Shaping a minibinder against a Rhizobium DUF3077 protein

A phenylalanine marked one end of the binding site on the target, a DUF3077 domain-containing protein from Rhizobium. From that ring a helical surface ran past histidines, a leucine and a methionine to a cluster of aspartates. A 74-residue minibinder laid two helices along it. Every structure and outcome here came from computation, so each is a plausible prediction that no experiment has checked.

Target sequence: MNQLRLRVAIASRWRISPANCGDVFAAPNQRCQSMTDNTTADTDNEQQRLADLAEIGDVDLSQFVPGTFGCHEAMHTASLMLDMTDDHLLQHPAILADPEFYRLAGNVHEALFALYQAIGEKHLAD

Starting binder: MSEEYKKKRKEHLERRYKEHAEEKQEYEEDFEELKNADPDSADSKFILAGLQNMISLDELVLEFNASSIKSLDQ

Each new design was built on the working design, the best one so far, which at first was the starting binder.

The first design was H20Y+F46A. His20, on the binder's first helix, lay against target Leu80 and hydrogen-bonded to Asp83. Phe46, on its second helix, nestled among target Gln63, Phe64, Phe69 and Gly70. The pair ranked lower, with no reliable binding position. Alanine probably left the aromatic patch uncovered, though tyrosine may also have fitted poorly.

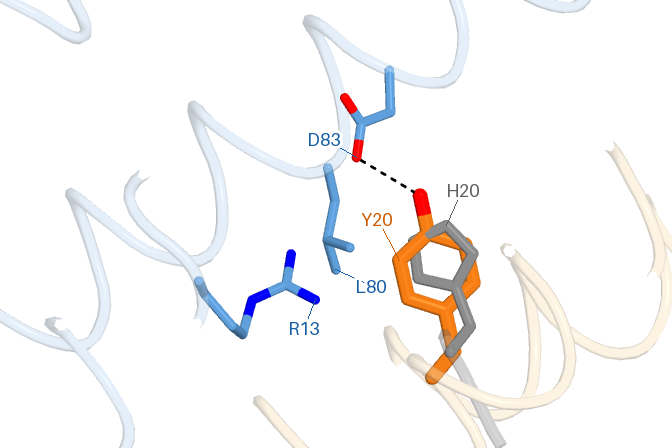
H20Y beside target Arg13, Leu80 and Asp83, with the old side chain gray, the new one orange and the target's residues blue. Here and below, any dashes link polar atoms that lie close in one sampled model; the text counts only contacts that most of the models share.

Next came R16Y+Y27W+F46N. Besides Phe46, it replaced Arg16, which formed salt bridges with target Asp83, Asp86 and Asp87, and Tyr27, which hydrogen-bonded to target Arg13 and leaned on His76. It was predicted to be very harmful, and the binder could not be placed with confidence. Losing a positive charge at one end and a hydrophobic ring at the other plausibly loosened both.

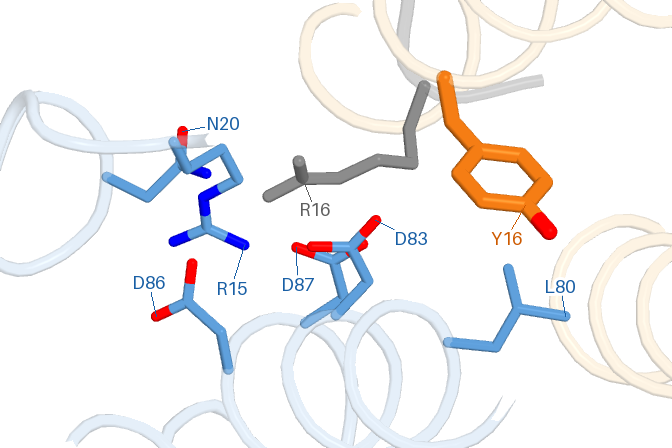
R16Y, laid onto the earlier design's pose, near target Arg15, Asp83, Asp86 and Asp87.

R16A+E23H changed the same arginine along with Glu23, which rested against target Arg13 and His76 from the middle of the first helix. The design was inferior by the score, and its contacts were uncertain. Alanine cannot pair with aspartates, a likely cost that could not be separated from the histidine's.

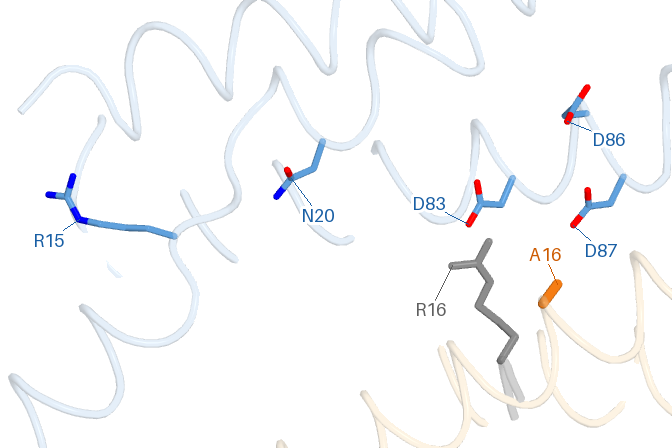
R16A facing target Asp83, Asp86 and Asp87.

Y27I+F46M+D58Y replaced the two contacting rings Tyr27 and Phe46, plus binder Asp58, which only grazed target His76 and Leu80. It was expected to be a weaker binder, and no dependable arrangement emerged. Isoleucine lacks tyrosine's hydrogen-bonding hydroxyl, and flexible methionine may have been a poor stand-in for a flat ring.

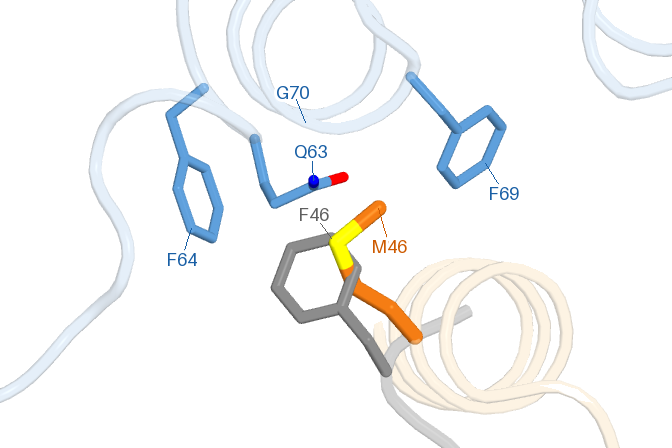
F46M among target Gln63, Phe64, Phe69 and Gly70.

R16A+F46N+M54K altered Arg16 and Phe46 together with Met54, which reached from the second helix to target Phe69, His72, Glu73 and His76. It ranked far lower, leaving the interface unresolved. Burying a lysine could have been costly even beside target Glu73, and the other substitutions removed side chains with several partners each.

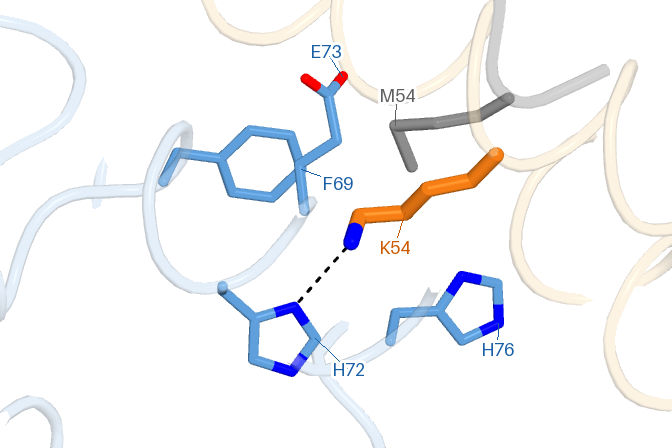
M54K with target Phe69, His72, Glu73 and His76.

R9T+L13H+S68Y lay at the site's acidic end. Binder Arg9 hydrogen-bonded to the backbone of target Asp87, while binder Leu13 brushed target Asp87 and His88, and binder Ser68 just reached that histidine. The set was predicted to be harmful. There was no trustworthy complex to inspect, but threonine was perhaps too short to keep the backbone bond.

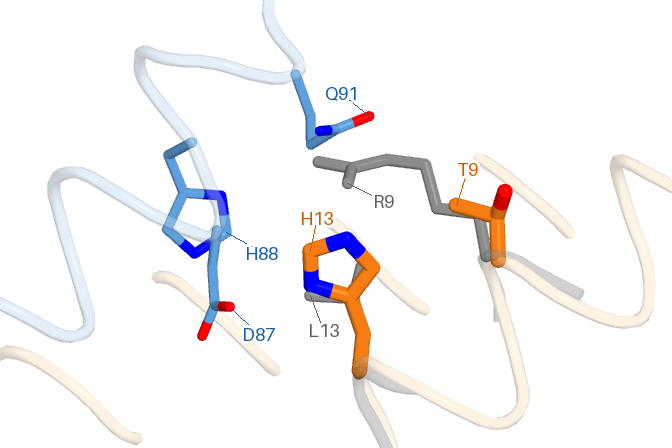
L13H and R9T, laid onto the earlier design's pose, near target Asp87, His88 and Gln91.

L34M+F46S changed Leu34, which touched target Met1, and Phe46 at the aromatic patch. The design ranked lower and had no well-defined placement. Leucine to methionine is a mild exchange, so the small, polar serine seemed the likelier cause.

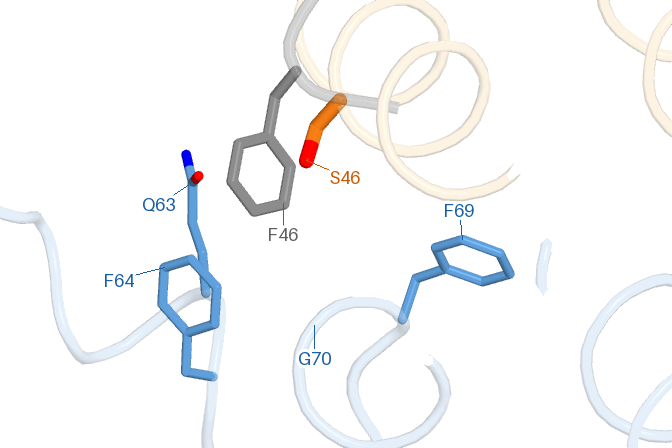
F46S opposite target Gln63, Phe64, Phe69 and Gly70.

E23H+F46L revisited the glutamate beside target Arg13 and His76, and the ring between the target's phenylalanines. It was far inferior by the score, with its binding geometry in doubt. Keeping position 46 hydrophobic was not enough in this pairing, perhaps because ring shape mattered, or because histidine suited the target's arginine less than glutamate had.

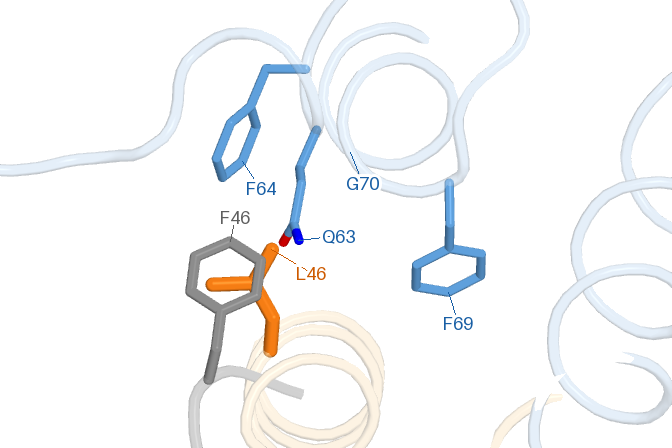
F46L next to target Gln63, Phe64, Phe69 and Gly70.

R16V+L51V put valines in place of the salt-bridging Arg16 and of Leu51, which sat against target Phe69. This was expected to be a much weaker binder, and it could not be docked convincingly. Valine is short, uncharged and unfavorable in helices, so both reach and helix stability may have suffered.

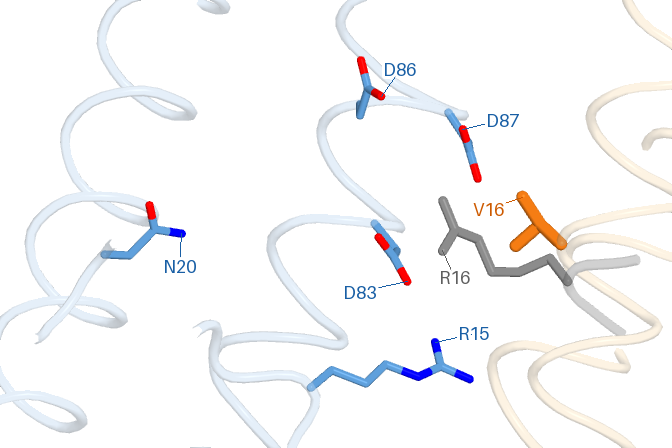
R16V near target Arg15, Asp83, Asp86 and Asp87.

D30E+F46Y+L51R altered Asp30, salt-bridged to target Arg5, and two residues that shared target Phe69, the binder's Phe46 and Leu51. The combination was predicted to be very harmful. Its contacts could not be read reliably, but bringing a hydroxyl and a charge into a greasy patch was a plausible reason.

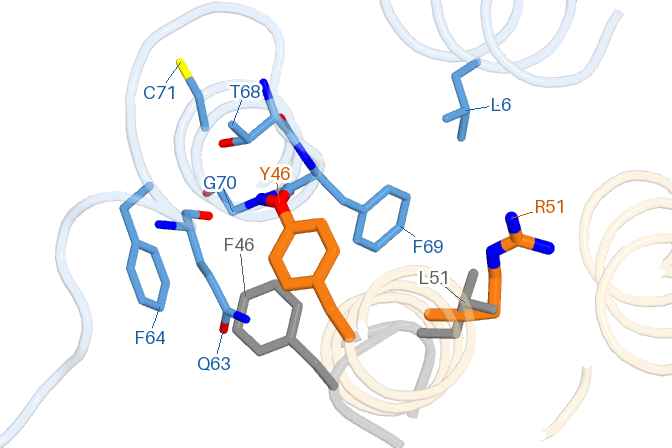
F46Y and L51R around target Leu6, Gln63, Phe64 and Phe69.

R16K+D58Y+F64Y changed Arg16 at the aspartates, the lightly engaged Asp58, and the binder's own Phe64, which rested on target Met84 and His88. It ranked lower, so the starting binder remained the working design. Lys16 kept a salt bridge only to target Asp83, Tyr58 met target Leu80, and Tyr64 kept its predecessor's partners. The binder shifted, gaining contacts with target Ile10 and Trp14 but losing the salt bridges from its Glu26 and Glu33 to target Arg13 and Arg5. Added bulk at position 58 may have driven the move.

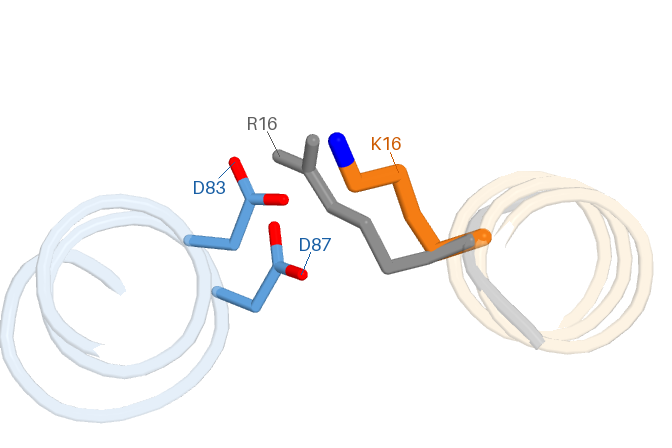
R16K with target Asp83 and Asp87, the old binder laid onto the new pose.

R16K+N65K paired the same substitution with one at Asn65, which hydrogen-bonded to target His88 from late in the second helix. It ranked higher and became the working design. Both lysines formed salt bridges with target Asp83 and Asp87, and Lys65 kept the bond to target His88. Binder Leu13 settled against target Asp87 and binder Glu23 traded packing for a hydrogen bond to target His76, while binder Leu34 left target Met1. The likely benefit was that both helices now offered positive charge to the acidic cluster. R16K had also appeared in a lower-ranked design, which pointed toward Lys65 without isolating it.

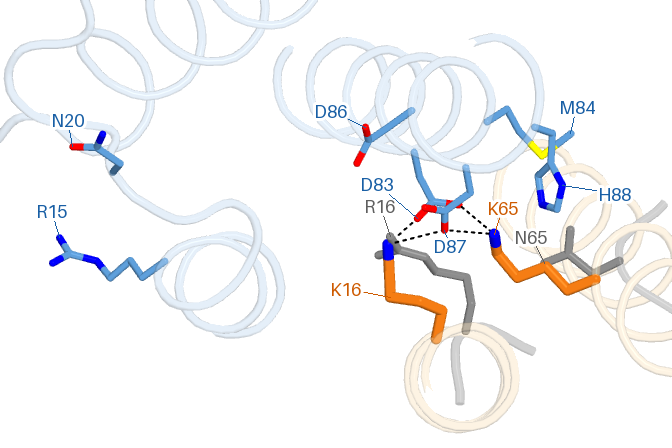
R16K and N65K around target Asp83, Asp86, Asp87 and His88.

On this background, E33P+F46W replaced Glu33, now without a steady partner, and Phe46 in the aromatic patch. It was far inferior by the score. Trp46 touched target Gln63 and Phe64 but missed Phe69 and Gly70. The larger ring apparently did not fit the same way, and proline may have disrupted the first helix.

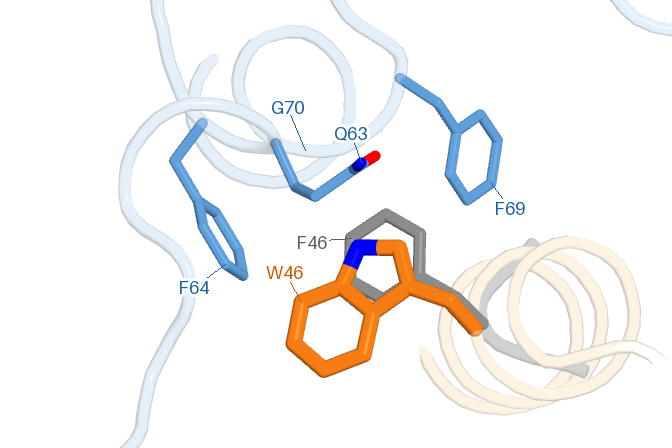
F46W beside target Gln63, Phe64, Phe69 and Gly70.

F31Y+E33Q+F64A changed two first-helix residues with no lasting target contact, plus binder Phe64 against target Met84 and His88. The set was predicted to be helpful and was carried forward. Ala64 still touched both partners. Binder Lys65 now leaned on target His88, and binder Arg9 gained a salt bridge to target Asp87 and contact with Gln91, although binder Lys16 lost its bridge to that aspartate. Removing the ring may have let this end sit more snugly, but the other two substitutions could have contributed.

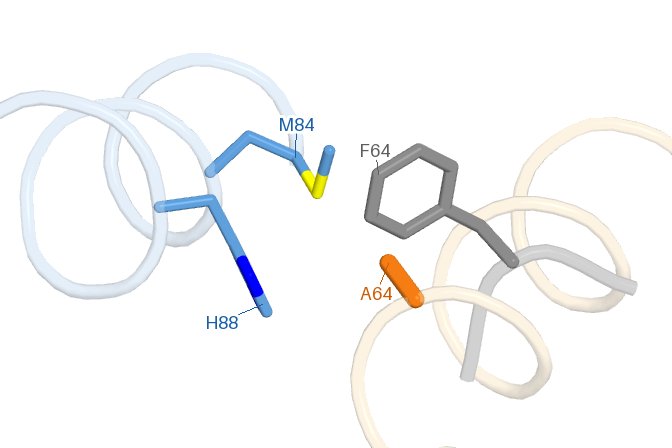
F64A facing target Met84 and His88.

L13M+Q25K changed Leu13, which lay against target Asp87, and Gln25, which had no consistent partner. The design was expected to be a stronger binder and took over as the working design. Met13 reached both target Asp87 and His88. At the far end of that helix, binder Gln33 met target Leu6 and the backbone of binder Ala37 hydrogen-bonded to target Gln3. The Arg9 salt bridge was lost, as was a bond from binder Ser68 to target His88. Methionine's longer reach may have helped, and Lys25 could have suited the target's overall negative charge.

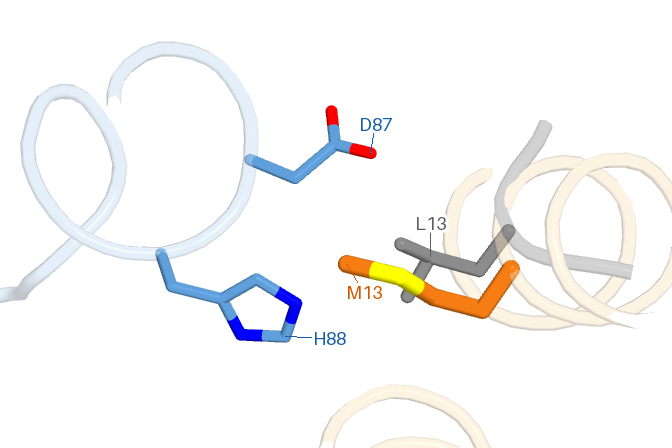
L13M alongside target Asp87 and His88.

E29R+D43S involved Glu29, which made no steady contact, and Asp43, which skimmed target Gln63 from the start of the second helix. It ranked far lower, and no credible complex formed. The old contacts did not explain so large a drop. Aspartate often stabilizes a helix's first turn, so the binder's own fold may have been affected.

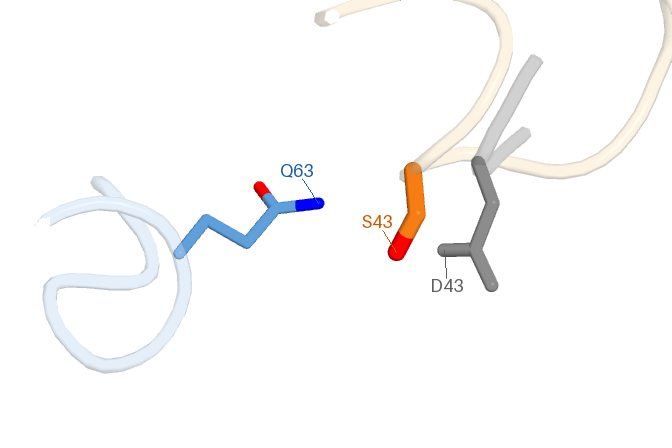
D43S, laid onto the earlier design's pose, near target Gln63.

R9L+F46Y replaced Arg9, which held the backbone of target Asp87 and touched Gln91, and added a hydroxyl to the ring in the aromatic patch. It was predicted to be very harmful. Leu9 touched target Phe25 instead. Tyr46 hydrogen-bonded to the backbone of target Asp60 and kept Gln63 and Phe64, but left Phe69 and Gly70. New hydrogen bonds here and elsewhere seemingly could not repay what was given up.

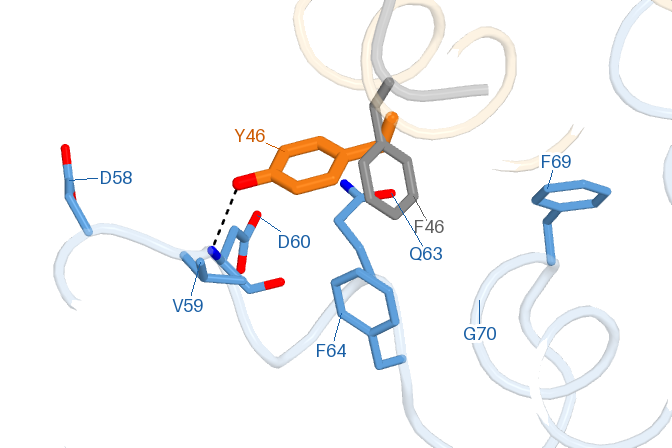
F46Y among target Asp60, Gln63, Phe64, Phe69 and Gly70.

K16S+I47M changed Lys16, salt-bridged to target Asp83, and Ile47, which pressed against target Trp14 and Phe69. It was expected to be a much weaker binder. Ser16 hardly reached the aspartates, and Met47 kept target Phe69 but exchanged Trp14 for Arg7 and Ile10. Binder Glu23 also lost its bond to target His76. The missing charge was a likely cause, in line with the other uncharged replacements at position 16.

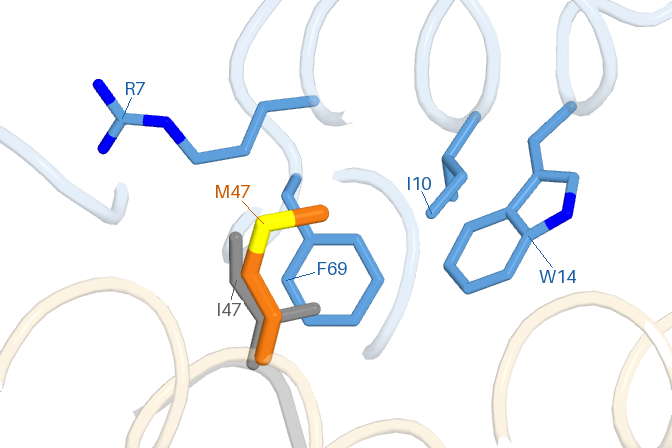
I47M with target Arg7, Ile10, Trp14 and Phe69.

E19D+E23Y altered Glu19, in faint contact with target Asn20, and Glu23, which by now hydrogen-bonded to target Asn20, His76 and the backbone of Ala19. It was far inferior by the score. Neither new residue held a steady contact, and the binder shifted, losing links from its His20, Asp30 and Ala37 to target Asn20, Trp14 and Gln3. Tyrosine probably could not replace a compact carboxylate serving several partners.

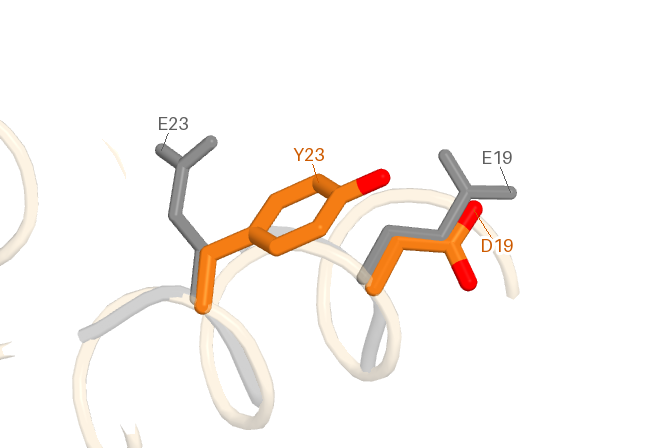
E23Y and E19D, with the old binder laid onto the new pose and no target residue close enough to draw.

The best design overall was therefore the one completed by L13M+Q25K. It carried L13M+R16K+Q25K+F31Y+E33Q+F64A+N65K, ranked far higher than the start and had a confidently predicted interface.

Final binder: MSEEYKKKRKEHMERKYKEHAEEKKEYEEDYEQLKNADPDSADSKFILAGLQNMISLDELVLEAKASSIKSLDQ

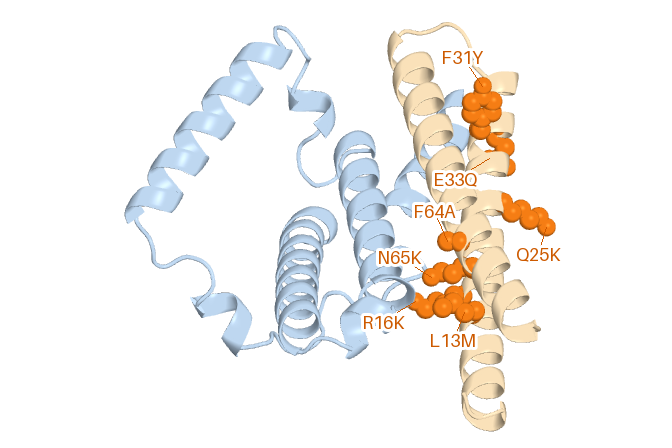
The whole final complex, with the target pale blue, the binder pale orange and side chains that differ from the start as orange spheres.

Because substitutions always came in groups, lessons about single positions remained inferences. At the acidic end, the predictions favored positive charge from both helices, with binder Lys16 facing target Asp83 and binder Lys65 bridging target Asp83 and Asp87. The binder's Arg9, His12 and His20 added hydrogen bonds there, methionine suited position 13, and alanine was enough at 64. At the aromatic end they favored phenylalanine at 46, since every design that replaced it ranked lower, with binder Ile47, Leu51 and Met54 completing a hydrophobic cover over target Phe69. Between the ends, the favored design used Glu23 for hydrogen bonding, set Tyr27 against target His72 and His76, and laid its Leu57 and Val61 over target Leu80.

The predictions disfavored designs with an uncharged residue at binder position 16, a ring at 23, a positive charge at 51 or 54, or a proline within the first helix. They also favored keeping Glu29 and Asp43, even though that pair scarcely met the target.